# Mutating a minibinder against a Nocardia beta-lactamase-related protein

The target is a beta-lactamase-related domain-containing protein from Nocardia.

Target sequence: MLEGVGPTRFAADLHDFLEQVRQKGQMPGLAAAVWWGSEPYAAAVTGFRKRNDPTPVTIGDRWHLGSNTKAMTATLIGLFVDRGVVRFEDQLNELLGGDQLHPGYAAVTVEQLLQHRGGAPENPPPHMRKHMSTDGIEPAAARAAAVTTILADSPAHTPGKYAYSNVGYMILGAALQRLCGASWESLMRTELFTPLRMNSAGFGGPGSPGTTDQPWGHNSTLEPMPPGPLSDNPPAFGPAGTVHCTLTDWGRFLGQHLAGARGAPSILSTVTMARLHQPARGGDYAAGWIVLTPEWANGPVLTHTGSNTLWTAETLLAPANNLIFAVVTNCGDDQAHQAVDDVTGWLIDNCTTGQTRGHPNR

Starting binder sequence: MELSEEFKKVVELAKKKFVEDNPDDPDAEKVFDENFEKALKESKSESEVARKLVSNAKGYKGFRRARRLFTVHFGRTPLGLLDI

Predicted structure:
Amino acid sequence: MLEGVGPTRFAADLHDFLEQVRQKGQMPGLAAAVWWGSEPYAAAVTGFRKRNDPTPVTIGDRWHLGSNTKAMTATLIGLFVDRGVVRFEDQLNELLGGDQLHPGYAAVTVEQLLQHRGGAPENPPPHMRKHMSTDGIEPAAARAAAVTTILADSPAHTPGKYAYSNVGYMILGAALQRLCGASWESLMRTELFTPLRMNSAGFGGPGSPGTTDQPWGHNSTLEPMPPGPLSDNPPAFGPAGTVHCTLTDWGRFLGQHLAGARGAPSILSTVTMARLHQPARGGDYAAGWIVLTPEWANGPVLTHTGSNTLWTAETLLAPANNLIFAVVTNCGDDQAHQAVDDVTGWLIDNCTTGQTRGHPNR
Amino acid sequence: MELSEEFKKVVELAKKKFVEDNPDDPDAEKVFDENFEKALKESKSESEVARKLVSNAKGYKGFRRARRLFTVHFGRTPLGLLDI
Repeated sequence: MLEGVGPTRFAADLHDFLEQVRQKGQMPGLAAAVWWGSEPYAAAVTGFRKRNDPTPVTIGDRWHLGSNTKAMTATLIGLFVDRGVVRFEDQLNELLGGDQLHPGYAAVTVEQLLQHRGGAPENPPPHMRKHMSTDGIEPAAARAAAVTTILADSPAHTPGKYAYSNVGYMILGAALQRLCGASWESLMRTELFTPLRMNSAGFGGPGSPGTTDQPWGHNSTLEPMPPGPLSDNPPAFGPAGTVHCTLTDWGRFLGQHLAGARGAPSILSTVTMARLHQPARGGDYAAGWIVLTPEWANGPVLTHTGSNTLWTAETLLAPANNLIFAVVTNCGDDQAHQAVDDVTGWLIDNCTTGQTRGHPNR
Repeated sequence: MELSEEFKKVVELAKKKFVEDNPDDPDAEKVFDENFEKALKESKSESEVARKLVSNAKGYKGFRRARRLFTVHFGRTPLGLLDI
């Protein structure tokens, strides 16, 4: 539990660096956490839940993770692969039952979609996004309808080539709904959040309308956006980027991937976890993860960013170093993206430069 | 100036990502190379090259992945708070 991590010299230095970065970027709130394996090592929080409101950020606050959701959707796919419900090699013509499917998508696989090689457009067109935002629309049905409509047209990009796609992850969500007879949201709760004890996890902008019980998102002019429909993309986008949770609960999820990358037991079989962490030949995007090989890491790192333009979140897993970093803020402009990168860089500098500061692990 | 082998590898990764982020621009590689040459001519260190490559692209969104690649590989020192 990050709440039980007491002050240390490292945590105090992290806090002071966060405050420096937050002030430079004029950010409302900023928080970061570090795990050593599955164990909380350090955490720091700075700033405020809402601009011009004195309510401070706390370690128990919930943050919108944006596209960091994609690794969770990929993990959900992996769970059903382990159970024999779906295969990475399954093709869209098999999965969607589709008499509406454009022939250019017919042979696109689950693995290709996970790796952004399915040829789907980056986002649904604006008129479809407006429809998905209609009051009272059910997210699972809207997702399935949008996917059916988009896949009736030819691929936006050549299948097999990398092109980042939120639609690709919506397709994966719709496929799971068809296979399992339950919404992607329900499957996320029953198969991922509950088993990992991620009790803070939910969808959309966190918080109760009319309160500052959670951090509000802030737009590019630092206007606070209230909890509700205006604080996220339409719920139909769920599989691509609507999850929110505490840093503690995000660490529970990230810990599974760190353990799996180290060959230890996790929520997925060793084979499936390795498959989720393997990028396409010649690429660096695996199933919801960017995989890089910096020299300091003595092996691959798994990393991703996420933003719905109102919050920004970033994570880096360094399996050979047994480390997890997570950084979150409640704004999404270019300075927010630079800030989460700067904090990650500080963590790299202070946790991995050939020294294990304050931790006896070898 | 001479660039380390690791820095040159990261520059190539950054170029690849920039081209991938601009799939409809047939000149994306040329744009990246021109910005890199300018940054190289204006700089006295690898840290300064990385910073100027990101700055010279007019807005962080166009080169956000380049910054992340430099940050992941080198920490904050090439791109951090040292000169600001």

All structures and binding effects here are computed estimates, untested by experiment.

1. Binder His73, in helix 4, rests against target Pro294. True or false: with H73Y, predicted binding falls below that of the parent sequence. False; it improves, and the mutation is kept. Tyr73 lies against target Leu292, Thr293 and Pro294 and hydrogen bonds to the Thr293 backbone. The larger ring probably helps by covering more of this surface.

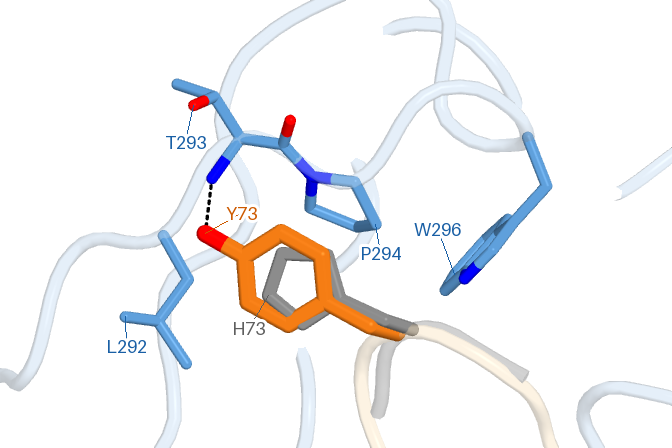
H73Y beside target Leu292, Thr293, Pro294 and Trp296, with the old side chain gray, the new one orange and target residues blue. Dashes in these pictures mark polar contacts in a single prediction; the discussion ignores those that don't recur across predictions.

2. Suppose E20M+R64T is swapped in. Binder Glu20, in helix 1, grazes target Tyr162, while Arg64, in helix 4, forms a salt bridge with target Asp334 and a hydrogen bond with His337. Would that be an upgrade for predicted binding? No, a large downgrade. Met20 settles against Tyr162, but Thr64 makes no lasting contact. Losing the arginine's interactions is the likelier cause, though neither mutation is tried alone.

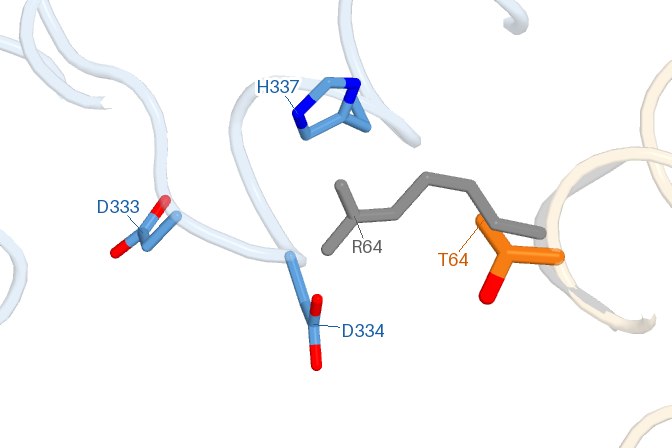
R64T beside target Asp333, Asp334 and His337.

3. Binder Glu46, in helix 3, touches target Pro360, and Arg67, in helix 4, meets target Gln338 and pairs with Asp341. Does the E46R+R67P mutant enhance modeled binding? No, it reduces it sharply. The binder shifts, Arg46 finds no stable partner, and Pro67 only brushes Asp341, which binder Arg68 now leans on. Proline removes a salt bridge and may distort the helix, making it the stronger suspect.

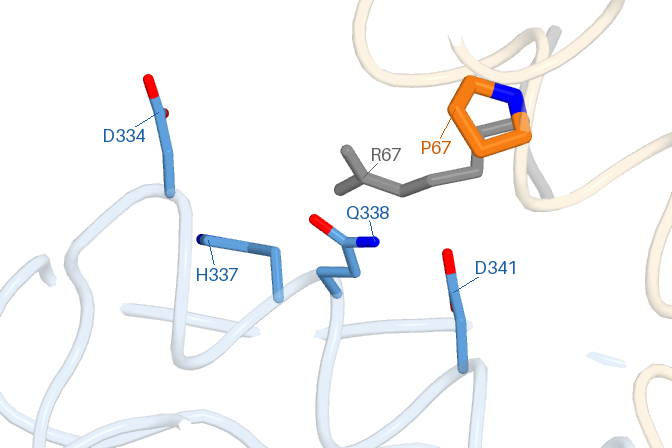
R67P beside target Asp334, His337, Gln338 and Asp341.

4. R64L+G75R replaces the binder arginine that engages target Asp334 and His337, and a loop glycine that skims target Gly345, Ile348 and Asp349. What is the expected affinity change? A large decrease. The mutant cannot be placed reliably on the target, so its contacts are unknown. Losing Arg64 again may be responsible, as may crowding at position 75.

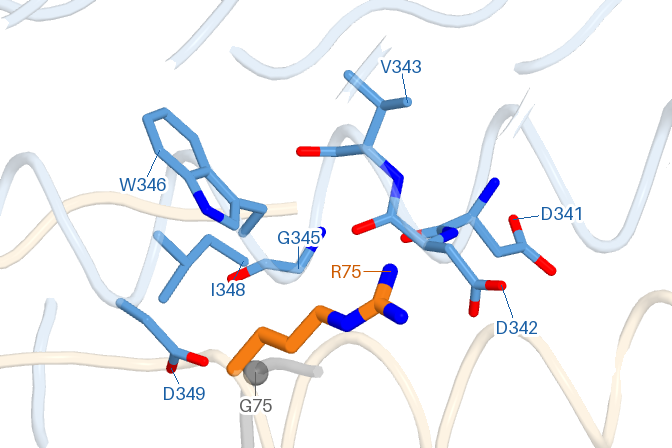
G75R, overlaid on the parent's pose, near target Asp341, Gly345, Ile348 and Asp349.

5. In binder helix 4, Val72 sits against target Leu292 and Leu316, with a backbone hydrogen bond to Trp296, while Phe74 touches target Gly358. True or false: V72R+F74R is predicted to bind less well than the parent sequence. True, and by a wide margin. No dependable bound arrangement emerges. Forcing a long, charged side chain against two leucines is a plausible cause, although losing the phenylalanine could also matter.

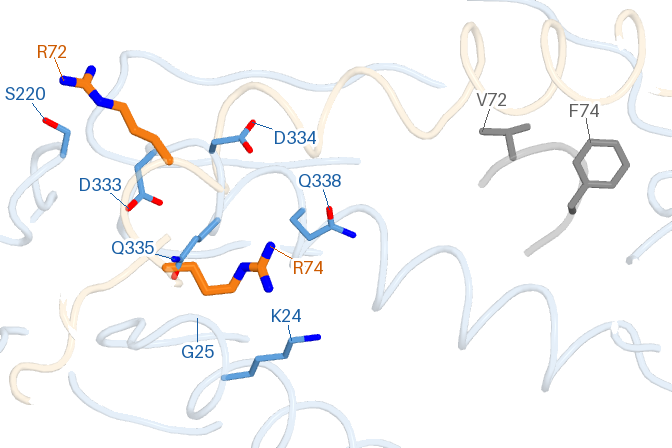
V72R+F74R, overlaid on the parent's pose, with target Lys24, Gly25, Ser220, Asp334 and Gln338 among the residues drawn.

6. Suppose the binder takes E20L+E46F, where Glu20 lightly touches target Tyr162 and Glu46 rests on target Pro360. Is that an upgrade in predicted binding? No, more of a wash, and the parent sequence stays. Leu20 lies against Tyr162, while Phe46 has no steady partner. The binder shifts, bringing its Arg51 against target Gln338 and its Arg68 against Asp341. Either the gains and losses cancel or neither glutamate contributes much.

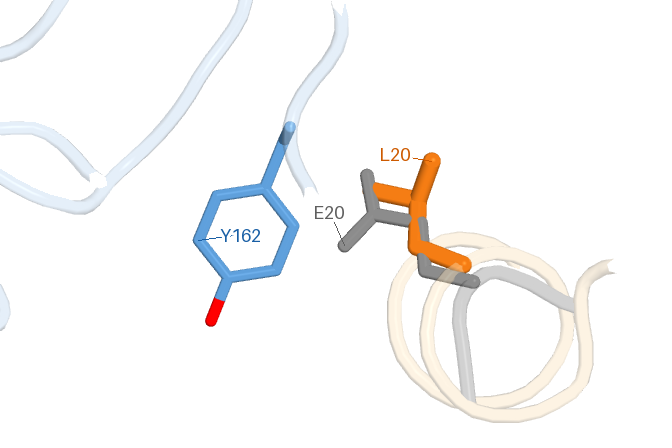
E20L beside target Tyr162.

7. Binder Leu13, in helix 1, makes only glancing contact with target Asp284 and Leu292. Does L13K enhance computed binding? No, it reduces it. Lys13 grazes Asp284 without forming a salt bridge and leaves Leu292, while binder Arg64 moves against target Asp334. These small changes do not clearly explain the loss.

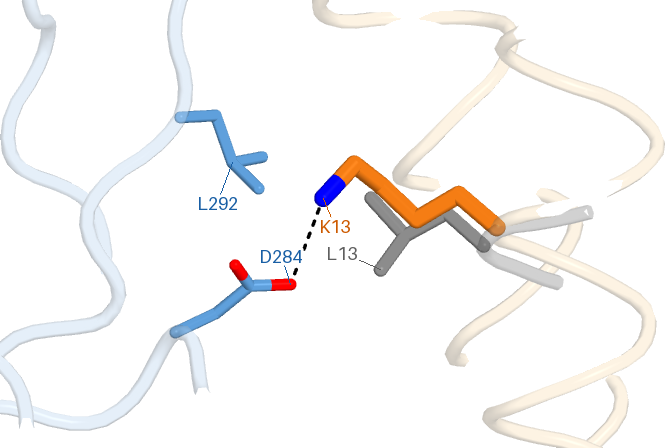
L13K beside target Asp284 and Leu292.

8. V72R+F74L changes the binder valine lying on target Leu292 and Leu316 and the phenylalanine beside target Gly358. What change in affinity is expected? A steep decrease. Again the binder has no trustworthy placement. Keeping position 74 hydrophobic does not rescue it, which points toward Arg72, though both mutants also lack Phe74.

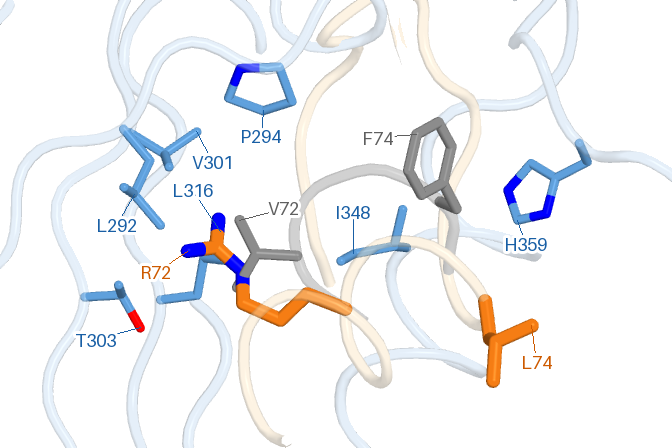
V72R+F74L, overlaid on the parent's pose, near target Leu292, Pro294, Val301, Thr303 and Leu316.

9. Binder Ala57, in helix 3, has no regular target contact, whereas Val72 meets the two target leucines. True or false: with A57L+V72I, modeled binding is weaker than the parent's. False; it is stronger, and both mutations carry forward. Ile72 keeps the leucine contacts and the backbone bond to target Trp296 and also reaches Thr303, while binder Arg68 settles against target Asp341. Leu57 still lacks a target partner, so fuller hydrophobic packing at 72 is the likelier explanation, but an effect on the binder's fold remains possible.

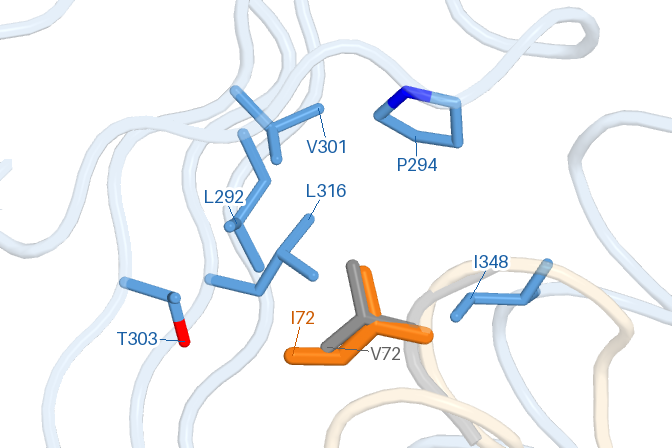
V72I among target Leu292, Pro294, Val301, Thr303, Leu316 and Ile348.

10. Suppose K16Q+R76Y is introduced. Binder Lys16, in helix 1, hydrogen bonds to the backbone of target Gly282. Binder Arg76, in a loop, lies against target Phe17, Gly345 and Trp346, with a backbone bond to Asp349. Would predicted binding get an upgrade? No, a downgrade. Tyr76 keeps those contacts and adds target Asp342, but Gln16 hardly reaches Gly282, and binder Glu20 loses its packing against target Tyr162. The cost may therefore lie in helix 1.

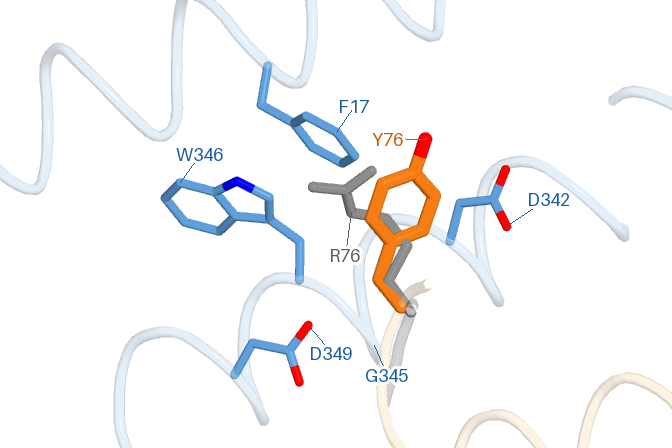
R76Y beside target Phe17, Asp342, Gly345, Trp346 and Asp349.

11. Binder Lys17, in helix 1, forms a salt bridge with target Asp284, while the binder's last residue, Ile84, has no lasting contact. Does K17H+I84D enhance predicted binding? Yes, and this mutant becomes the parent sequence. His17 rests against Asp284 and hydrogen bonds to it, and Asp84 brushes target Lys24. In the binder's tail, Leu79 and Leu81 gain backbone bonds to target Gln338 and Asp342, respectively, and Leu81 meets target Ala339. The histidine's fit, the seated tail or both could account for the gain.

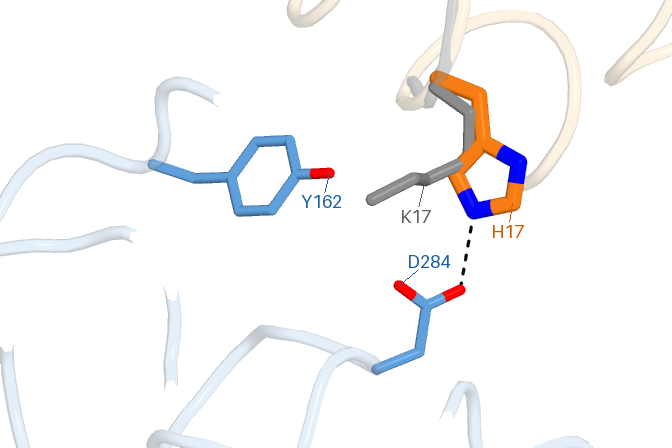
K17H beside target Tyr162 and Asp284.

12. In binder helix 4, Arg67 now bridges target Asp334 and Asp341 and touches Gln338, while Thr71 skims target Asp341, Gly345 and Ile348. What is the expected affinity change for R67K+T71E? A large decrease. The modeled placement is too uncertain to reveal contacts. Lysine may not span two aspartates as arginine does, and Glu71 may be repelled by Asp341; this mutant cannot separate the two effects.

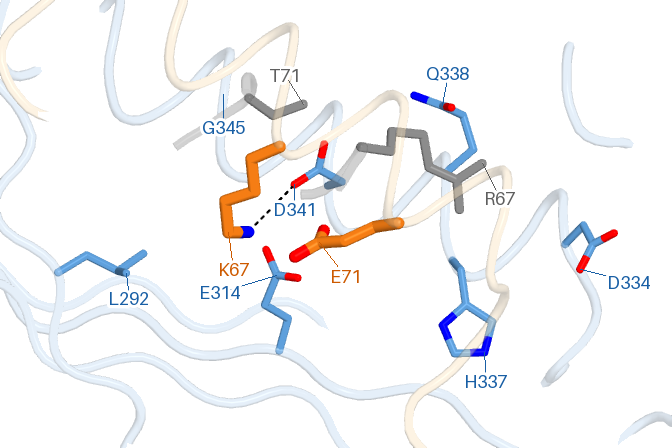
R67K+T71E near target Glu314, Asp334, Gln338, Asp341 and Gly345.

13. Binder Arg76 still lies against target Phe17, Gly345 and Trp346 and bonds to Asp349. True or false: R76F weakens predicted binding. False; it is about the same, and the parent sequence is retained. Phe76 merely grazes target His359, while binder Arg64 adds packing against target Asp334. The contacts of Arg76 thus appear dispensable.

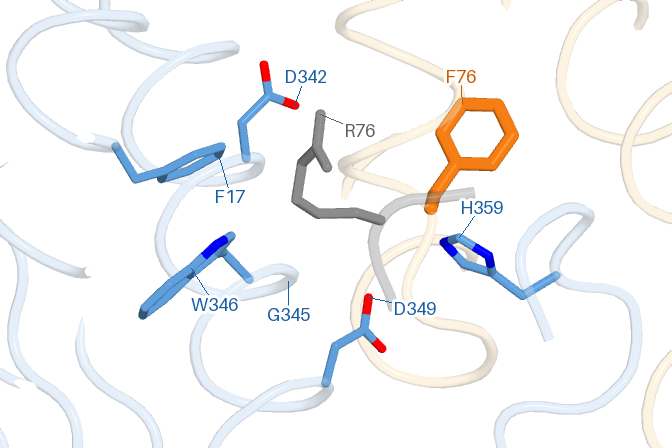
R76F with target Phe17, Asp342, Gly345, Trp346, Asp349 and His359.

14. Suppose E20D+L82K goes in, where binder Glu20 rests on target Tyr162 near the like-charged Asp284, and tail residue Leu82 covers target Phe17, Gln20, Val21 and Lys24. Would modeled binding be upgraded? No, it is roughly even, and neither mutation is kept. Asp20 scarcely reaches Tyr162, Lys82 has no stable contact, and the contacts gained earlier by binder Leu79 and Leu81 disappear. The tail seems to add little, unless Asp20 offsets its loss.

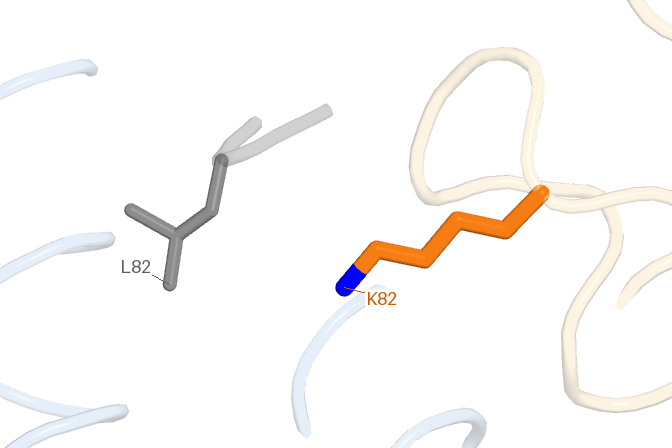
L82K, with the parent binder overlaid on the mutant's pose and no target residue near enough to draw.

The best design carries K17H+A57L+V72I+H73Y+I84D. Its interface is modeled with confidence, and it is predicted to bind far better than the starting binder.

Final sequence: MELSEEFKKVVELAKKHFVEDNPDDPDAEKVFDENFEKALKESKSESEVARKLVSNLKGYKGFRRARRLFTIYFGRTPLGLLDD

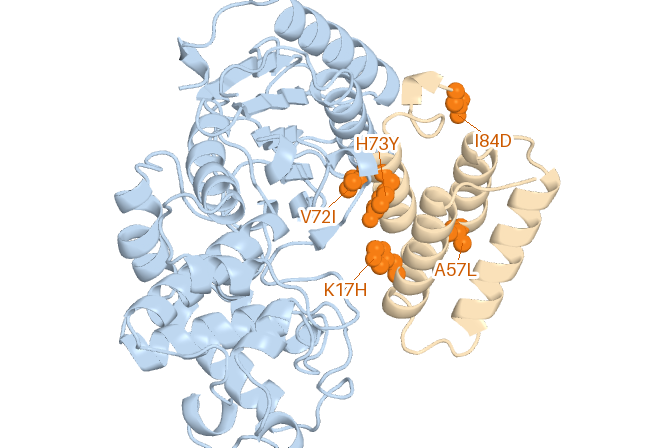
The final complex, with the target pale blue, the binder pale orange and side chains that differ from the start as orange spheres.

The predictions favor a binder whose helix 4 serves two kinds of surface. Arginines at 64, 67 and 68 face the target's acidic Asp334, Asp341 and Glu314, although Arg68 is never varied. Leu69, a branched hydrophobic residue such as isoleucine at 72, and tyrosine at 73 cover the patch around target Leu292, Pro294 and Leu316. Only the tyrosine's benefit is shown in isolation. In helix 1, the models favor keeping Leu13 and probably hydrogen-bonding side chains at 16 and 17, lysine and histidine, toward target Gly282 and Asp284. Binder positions 20, 46, 76 and 82 tolerate at least some changes. Lysine at 13 is best avoided, as, judging from paired mutations, are replacements of Arg64 or Arg67, proline within helix 4, an acid at 71 and arginine at 72 or 75.